Side-chain edits in a minibinder against ribosomal protein L31

The target is 60S ribosomal protein L31, from Dikarya.

Target sequence: MSSKKPSGKATRSAIADVVAREYTIHLHKRLHGVTFKKRAPRAIKEIKEFATKAMGTSDVRLDPQLNKKVWEQGVKGVPYRLRIRISRRRNDEEGAKEKLYSYVQAVNVKNPKGLHTVVVEE

Starting minibinder sequence: SQEERDERIARRLIKPFAFAFLGADSQDEAARAFRRFMRRIRAAGLGGDTEEEQAVYLVKLNPLIQEALEEADEALSQ

The two are predicted to dock like this:
Amino acid sequence: MSSKKPSGKATRSAIADVVAREYTIHLHKRLHGVTFKKRAPRAIKEIKEFATKAMGTSDVRLDPQLNKKVWEQGVKGVPYRLRIRISRRRNDEEGAKEKLYSYVQAVNVKNPKGLHTVVVEE
Amino acid sequence: SQEERDERIARRLIKPFAFAFLGADSQDEAARAFRRFMRRIRAAGLGGDTEEEQAVYLVKLNPLIQEALEEADEALSQ
């Protein structure tokens, strides 16, 4: 049984196409050897690559507050760790090249209660 | 169009930021370059007036900023 995907199943909905998981990215290790000036842009790239590996999507969108946090922290100091929530969602826009995209939010170090998307937690 | 005009203005503000950011001699100097850039974006009427709107706009600028940083990095490495 080497079939990649049974034709009787609706894509990956039985596998929870819409999922959300929390991760801790160890940016210190990923940014090792990167000068402080290049850390923010590299961190953006590393977060997107991490999400692509975790969720299998090439369309990765960053929550505005996460993006701002990376730029602010990467300029002033290297975030050793960043707690994030990665949500895979359906792309309902017309003309979308992929059906799914990943949305990455910062989970505040202590207790974020912001306007982060309340996602399907599974 | 408005989007093309806005992008043109944004690129004009991004380029000096990219050079100042990569050319900085300290983290504090780089941080000041970033803050000045964000102030200039707002002063140009881009992205809106609130911090939340500006954060959303910054996400939109990410690819343009990445491009400009790569160009500045090449120029500064010569």
């Amino acid at each position: 049984m080497s079939s990649k995907k049974p034709s009787g199943k609706a894509t990956r909905s039985a596998i929870a196409d819409v999922v959300a998981r929390e991760y801790t990215i160890h940016l210190h290790k990923r940014l090792h050897g990167v000068t402080f000036k290049k850390r923010a842009p590299r961190a953006i790239k590393e977060i997107k690559e991490f999400a692509t590996k975790a969720m299998g999507t090439s369309d990765v969108r960053l929550d505005p507050q996460l993006n701002k946090k990376v730029w602010e922290q990467g300029v002033k100091g290297v975030p050793y760790r960043l707690r994030i929530r990665i949500s895979r969602r359906r792309n309902d826009e017309e003309g979308a090249k992929e059906k799914l995209y990943s949305y990455v939010q910062a989970v505040n170090v202590k207790n974020p209660k912001g306007l982060h998307t309340v996602v399907v937690e599974e | 169009s408005q989007e093309e005009r806005d992008e043109r203005i944004a690129r004009r503000l991004i380029k000096p930021f990219a050079f100042a950011f990569l050319g900085a001699d300290s983290q504090d100097e780089a941080a000041r370059a970033f803050r000045r850039f964000m102030r200039r974006i707002r002063a140009a009427g881009l992205g809106g007036d609130t911090e939340e709107e500006q954060a959303v706009y910054l996400v939109k600028l990410n690819p343009l900023i990445q491009e400009a940083l790569e160009e500045a990095d090449e120029a500064l490495s010569q």

Every structure here, and every verdict on whether an edit strengthens, weakens or preserves binding, is computed rather than measured.

1. We begin by changing binder glutamine 27 to glutamate, in the second helix, and the variant performs on a par with the starting design in silico. The start has no reliably predicted placement on the target, so there are no old contacts to compare. Glu27 rests against target Phe36 and Lys76 to no evident advantage, and the start remains our parent sequence, the best design so far.

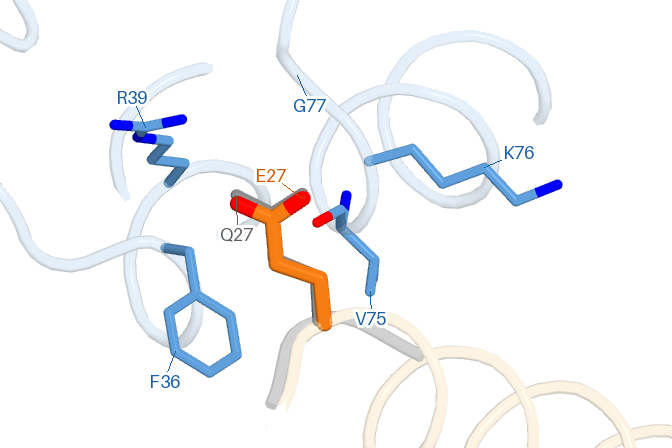
Glutamine 27 to glutamate near target Phe36 and Lys76, with the old side chain gray, the new one orange and target residues blue. In every panel, a dashed line is a polar contact in that particular model; the discussion ignores those that don't recur across predictions.

2. Next comes leucine 22 to methionine, in the binder's first helix, which outperforms the parent sequence. Where the placement was uncertain, Met22 now lies against target Lys37 and Lys38 and makes a backbone hydrogen bond to Lys37. A flexible, unbranched side chain may fit well along the lysines' hydrocarbon stems. We carry this edit forward.

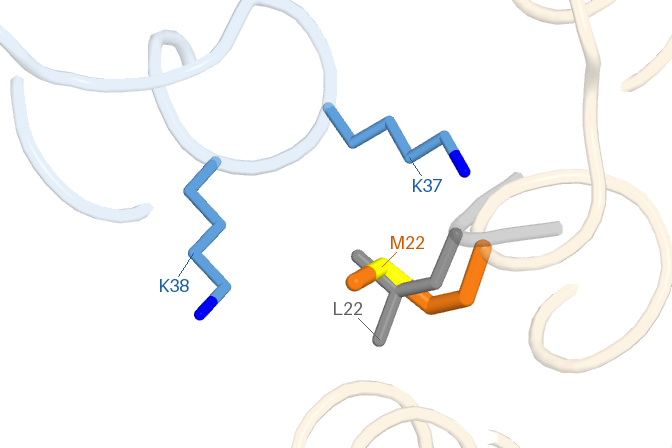
Leucine 22 to methionine, with target Lys37 and Lys38.

3. In the third helix we change asparagine 62 to glutamine, and the variant underperforms. Asn62 hydrogen-bonds to target Asn67 and Trp71, whereas with glutamine the binder can no longer be placed with confidence. The amide is the same, so the extra methylene probably carries it out of position.

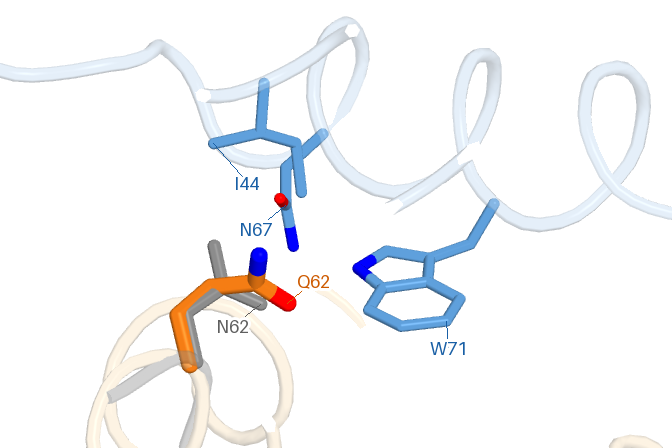
Asparagine 62 to glutamine, with the variant laid onto the earlier pose beside target Ile44, Asn67 and Trp71.

4. Alanine 31 to arginine, in the second helix, comes out about even. Ala31 touches target Val75, while Arg31 brings its positive charge near that of target Lys76. Elsewhere, binder Phe34 gains contact with target Glu72, and binder Phe21 loses target Val75. These effects may cancel, and we keep alanine.

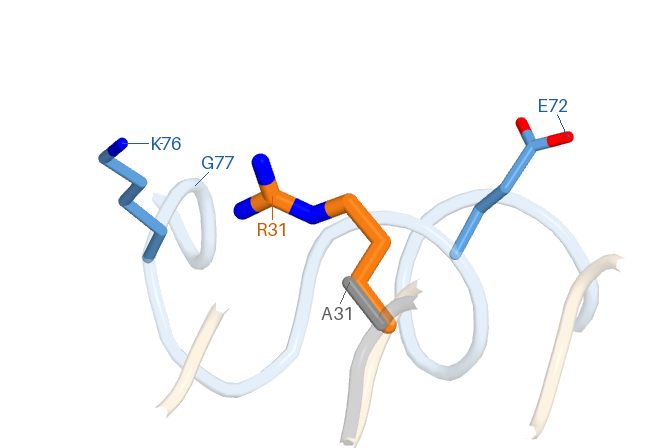
Alanine 31 to arginine, with the old binder laid onto the new pose beside target Glu72, Lys76 and Gly77.

5. With glutamine 66 to tyrosine, in the third helix, the design underperforms in silico. Gln66 only grazes Pro41 and Ile44, two nonpolar residues on a target helix. Tyr66 settles against Pro41 alone, and that contact apparently does not repay the cost of accommodating the ring and its hydroxyl.

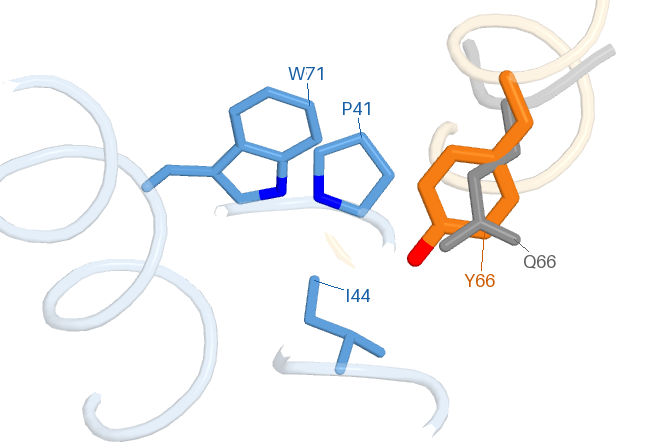
Glutamine 66 to tyrosine, with target Pro41, Ile44 and Trp71.

6. At the same position, glutamine 66 to phenylalanine outperforms the parent sequence by a wide margin. In place of glutamine's glancing contacts, Phe66 engages target Pro41, Ile44 and Trp71 together. Since tyrosine differs only by a hydroxyl, this hydrophobic patch seems to suit a ring without a polar tip. Phe66 joins Met22 in the parent sequence.

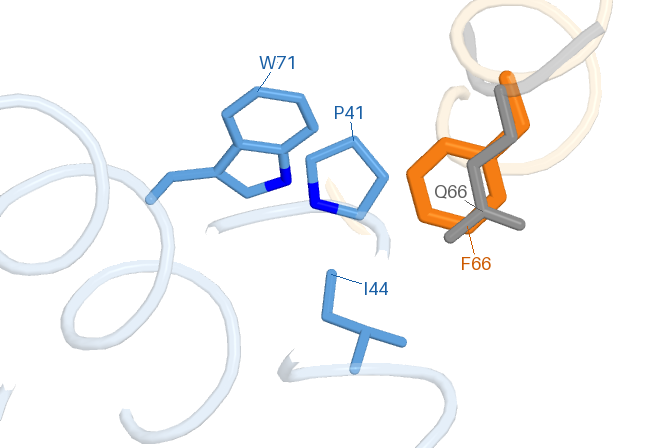
Glutamine 66 to phenylalanine, with target Pro41, Ile44 and Trp71.

7. Arginine 35 to glutamate reverses a charge on the second helix and leaves performance essentially unchanged. Neither side chain keeps a consistent contact with the target, which likely explains the indifference. Arginine stays.

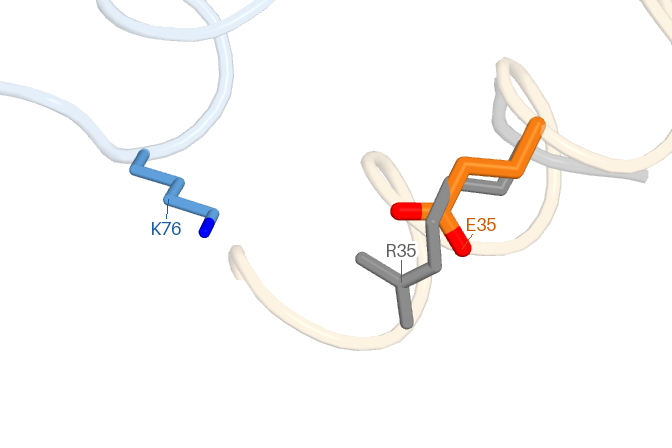
Arginine 35 to glutamate, with target Lys76.

8. Now we take glycine 23 to tyrosine, in the first helix, and the variant underperforms severely. Both residues merely brush target Lys37, so the contacts do not explain the drop.

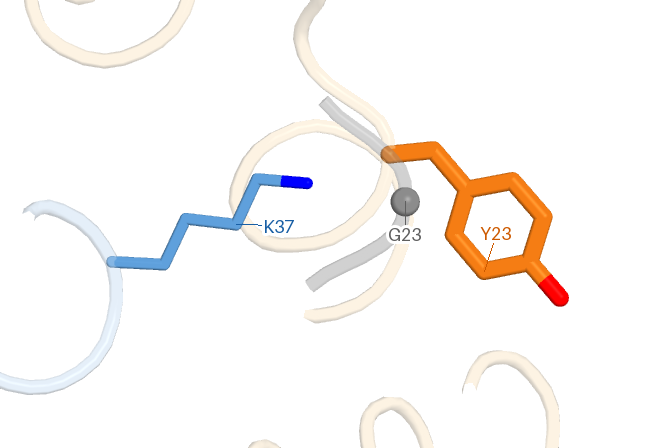
Glycine 23 to tyrosine, with target Lys37.

9. Alanine 30 to glutamine, in the second helix, outperforms in silico. Gln30 keeps alanine's contact with target Phe36 and adds a hydrogen bond to the backbone of target Lys37, a plausible source of the gain. The surroundings shift too: binder Phe21, Phe34 and Leu58 pick up target Trp71, Glu72 and Lys68, respectively, while binder Phe21 and Met22 stop packing against target Lys37. Gln30 enters the parent sequence.

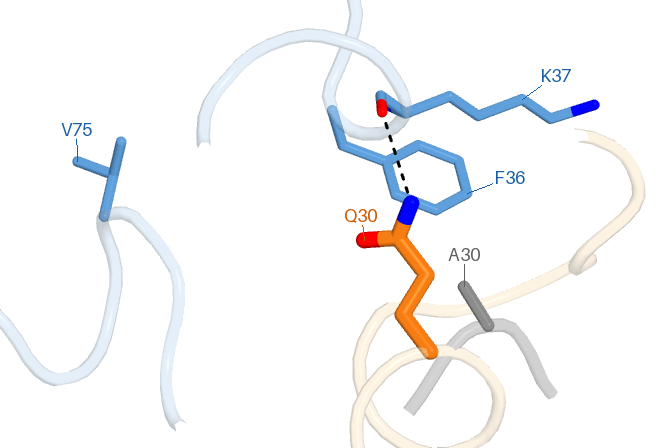
Alanine 30 to glutamine, with target Phe36, Lys37 and Val75.

10. One turn along that helix, phenylalanine 34 to lysine underperforms by a large margin. Phe34 lies against target Trp71 and Glu72. Lysine retains only Trp71, forming no salt bridge with the glutamate, and binder Leu58 loses target Lys68 and Trp71. The ring may therefore support its neighbor's packing as well as its own.

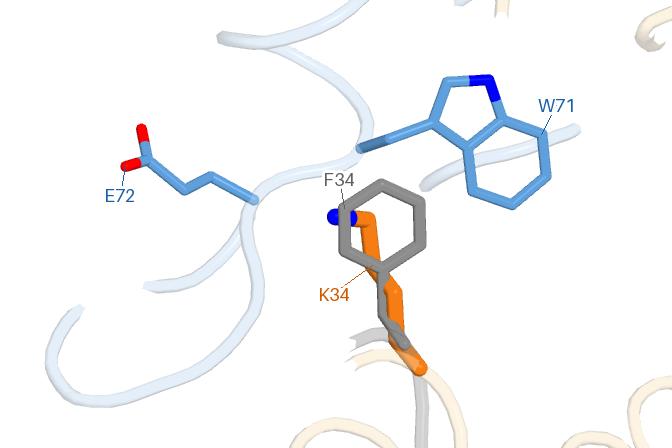
Phenylalanine 34 to lysine, with target Trp71 and Glu72.

11. Back in the third helix, asparagine 62 to histidine heavily underperforms the parent sequence. The hydrogen bonds to target Asn67 and Trp71 give way to one with target Lys48. Binder Leu58 also comes off target Lys68 and Trp71, and binder Val59 off target Pro64, suggesting that the bulkier ring unseats this stretch of helix.

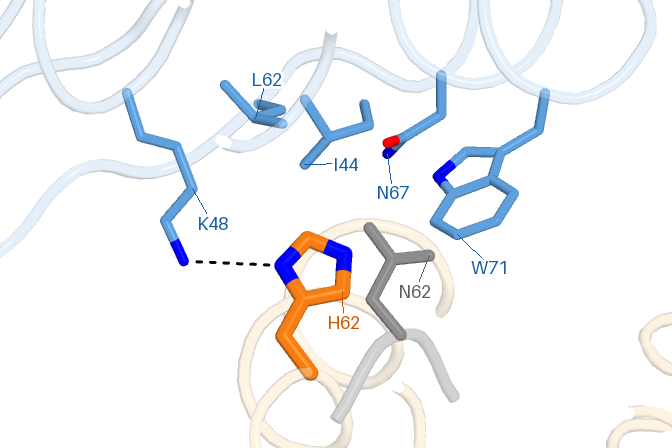
Asparagine 62 to histidine, with target Lys48, Asn67 and Trp71.

12. When we change phenylalanine 34 to asparagine, the variant underperforms. The short amide scarcely reaches target Trp71 and gives up Glu72, and binder Leu58 again loses target Lys68 and Trp71. Two different polar replacements thus point to a need for a broad nonpolar surface here.

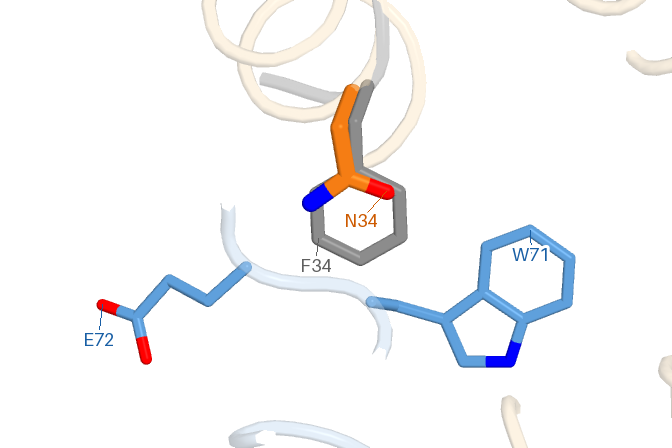
Phenylalanine 34 to asparagine, with target Trp71 and Glu72.

13. Methionine 22 to glutamate, in the first helix, underperforms sharply in silico. The backbone hydrogen bond to target Lys37 survives, but the packing against target Lys38 goes, and no salt bridge replaces it. New contacts from binder Gln27 to target Lys76 and binder Phe34 to target Lys68 do not compensate. Even beside two lysines, this position appears to favor nonpolar contact over opposite charge.

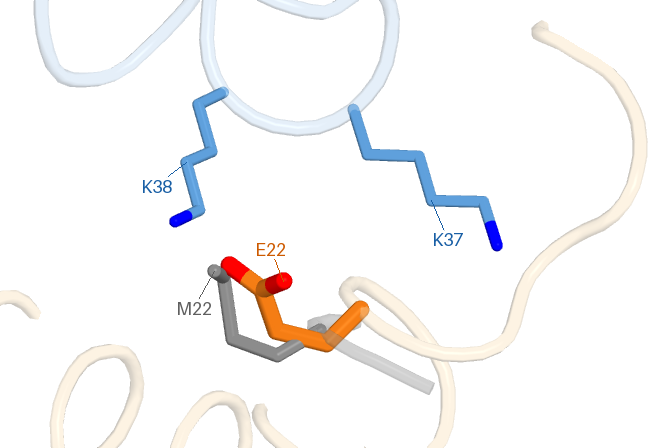
Methionine 22 to glutamate, with target Lys37 and Lys38.

14. In the loop between the binder's first two helices, alanine 24 to tyrosine underperforms. Alanine lightly touches target Phe36 and Lys37, and tyrosine skims only Lys37, although binder Met22 and Gln30 gain packing on that lysine. The contacts give no clear reason, but the loop may accommodate a large ring poorly.

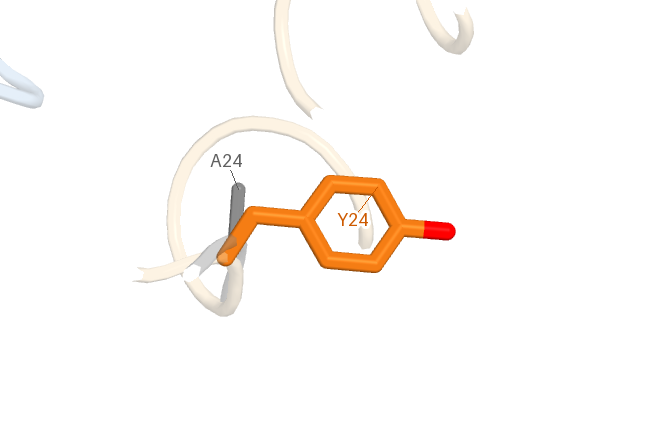
Alanine 24 to tyrosine, with no target residue near enough to draw.

15. Glutamate 51 to asparagine, in the third helix, roughly matches the parent sequence. Glu51 forms a salt bridge with target Lys68, and Asn51 has no lasting target contact. That bridge seems to contribute little, as often happens when water competes for the charges. The edit is not kept.

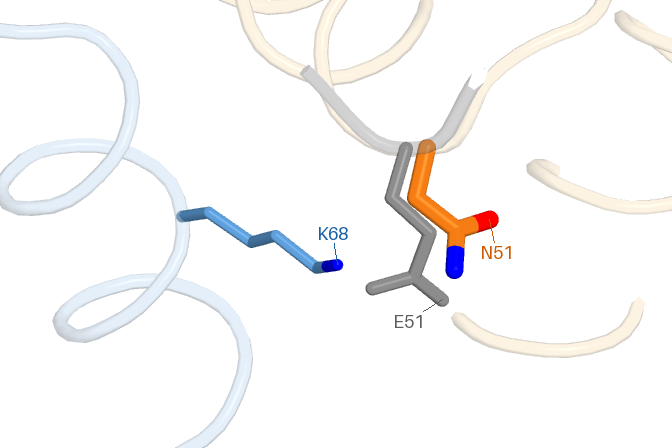
Glutamate 51 to asparagine, with target Lys68.

16. We return to the first helix for glycine 23 to glutamine, and performance holds level. Like glycine, glutamine makes only faint contact with target Lys37. The position evidently accepts a side chain, so tyrosine's difficulty may lie in its rigid bulk. We retain glycine.

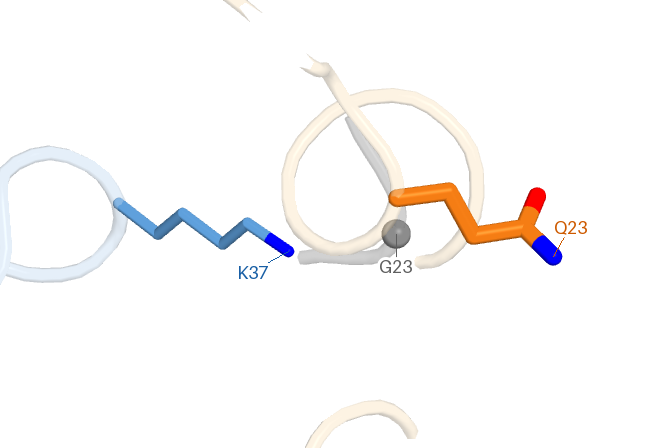
Glycine 23 to glutamine, with target Lys37.

17. Changing glutamine 30 to tyrosine, in the second helix, gives a variant that greatly underperforms. Tyr30 still meets target Phe36 and adds Gly74, but its hydrogen bond goes to the target backbone at Trp71 instead of Lys37. Binder Met22 regains packing on target Lys37. Glutamine's size and particular bonding partner probably matter more than these added contacts.

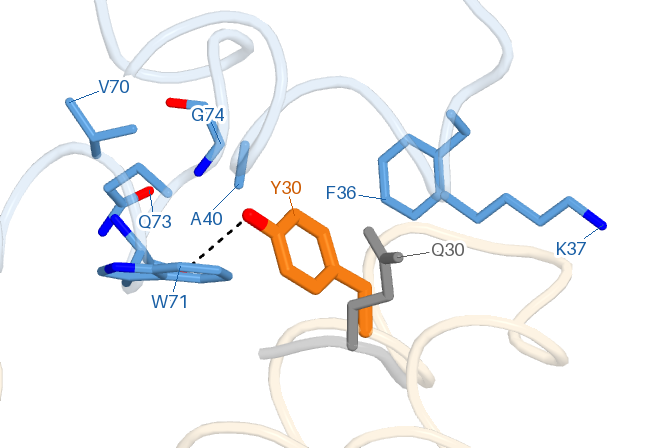
Glutamine 30 to tyrosine, with target Phe36, Lys37, Trp71 and Gly74.

18. Alanine 24 to leucine, in the loop, underperforms in silico. Of alanine's light contacts with target Phe36 and Lys37, only the first remains, while binder Met22 gains packing against that lysine. Taken with tyrosine, this suggests that the position prefers a small residue.

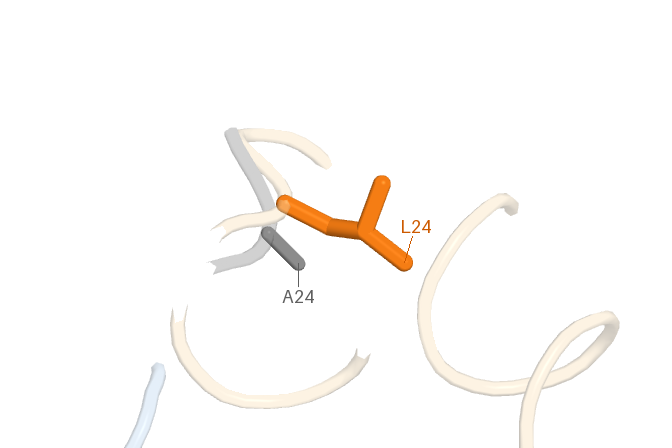
Alanine 24 to leucine, with no target residue near enough to draw.

19. Next door in the loop, aspartate 25 to glutamate makes no appreciable difference. Both carry the same charge and just skim target Phe36, so the added length presumably has little to act on. Aspartate stays.

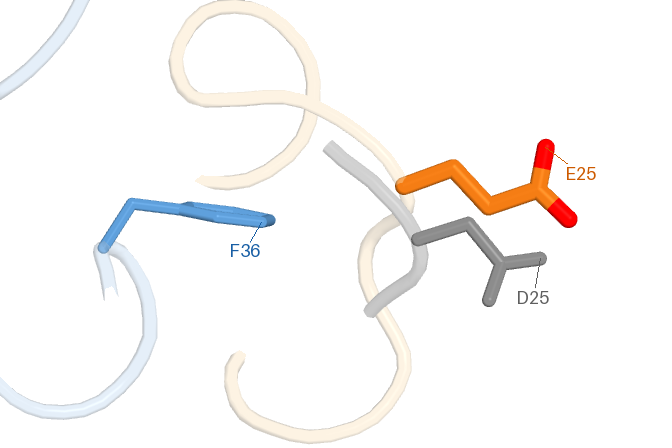
Aspartate 25 to glutamate, with target Phe36.

The best design overall is variant 9, which combines leucine 22 to methionine, glutamine 66 to phenylalanine and alanine 30 to glutamine. It far outperforms the start in silico, and its interface is predicted with confidence.

Final sequence: SQEERDERIARRLIKPFAFAFMGADSQDEQARAFRRFMRRIRAAGLGGDTEEEQAVYLVKLNPLIFEALEEADEALSQ

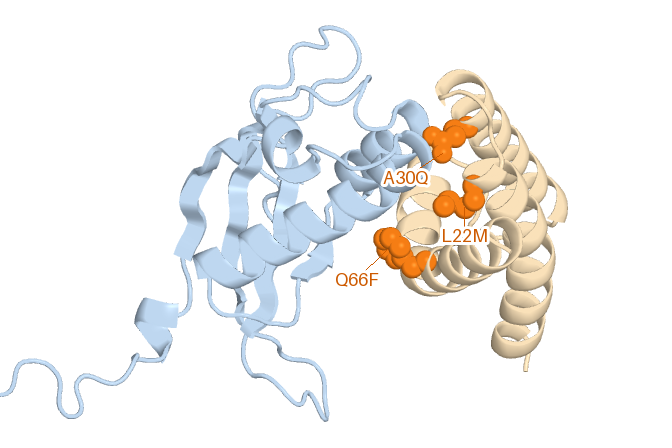
The whole final complex, with the target pale blue, the binder pale orange and the side chains that differ from the start as orange spheres.

So what does this target want from a binder? The predictions favor a hydrophobic cluster around target Trp71, supplied by binder Phe21, Phe34, Leu58, Ile65, Phe66 and Leu69. Of the residues tried, phenylalanine is preferred at both 34 and 66, where it also covers target Glu72 and target Pro41 and Ile44, respectively. They also favor a flexible, nonpolar methionine at 22 against target Lys38, and two amides of suitable reach: Gln30 for the backbone of target Lys37, and Asn62 for target Asn67 and Trp71.

Around this core, the model places binder Ala55, Val56 and Val59 on target Pro64 and pairs binder Asp73 with target Lys38, though no variant edits those positions. Binder positions 27, 31, 35, 51 and 25 each tolerate the one replacement tried.

The predictions argue against polar replacements at binder position 34, glutamate at 22, larger residues at 24 or 62, and tyrosine at 23, 30 or 66. On this surface, they reward close nonpolar fit and well-placed hydrogen bonds more than an opposite charge set beside a charged target residue.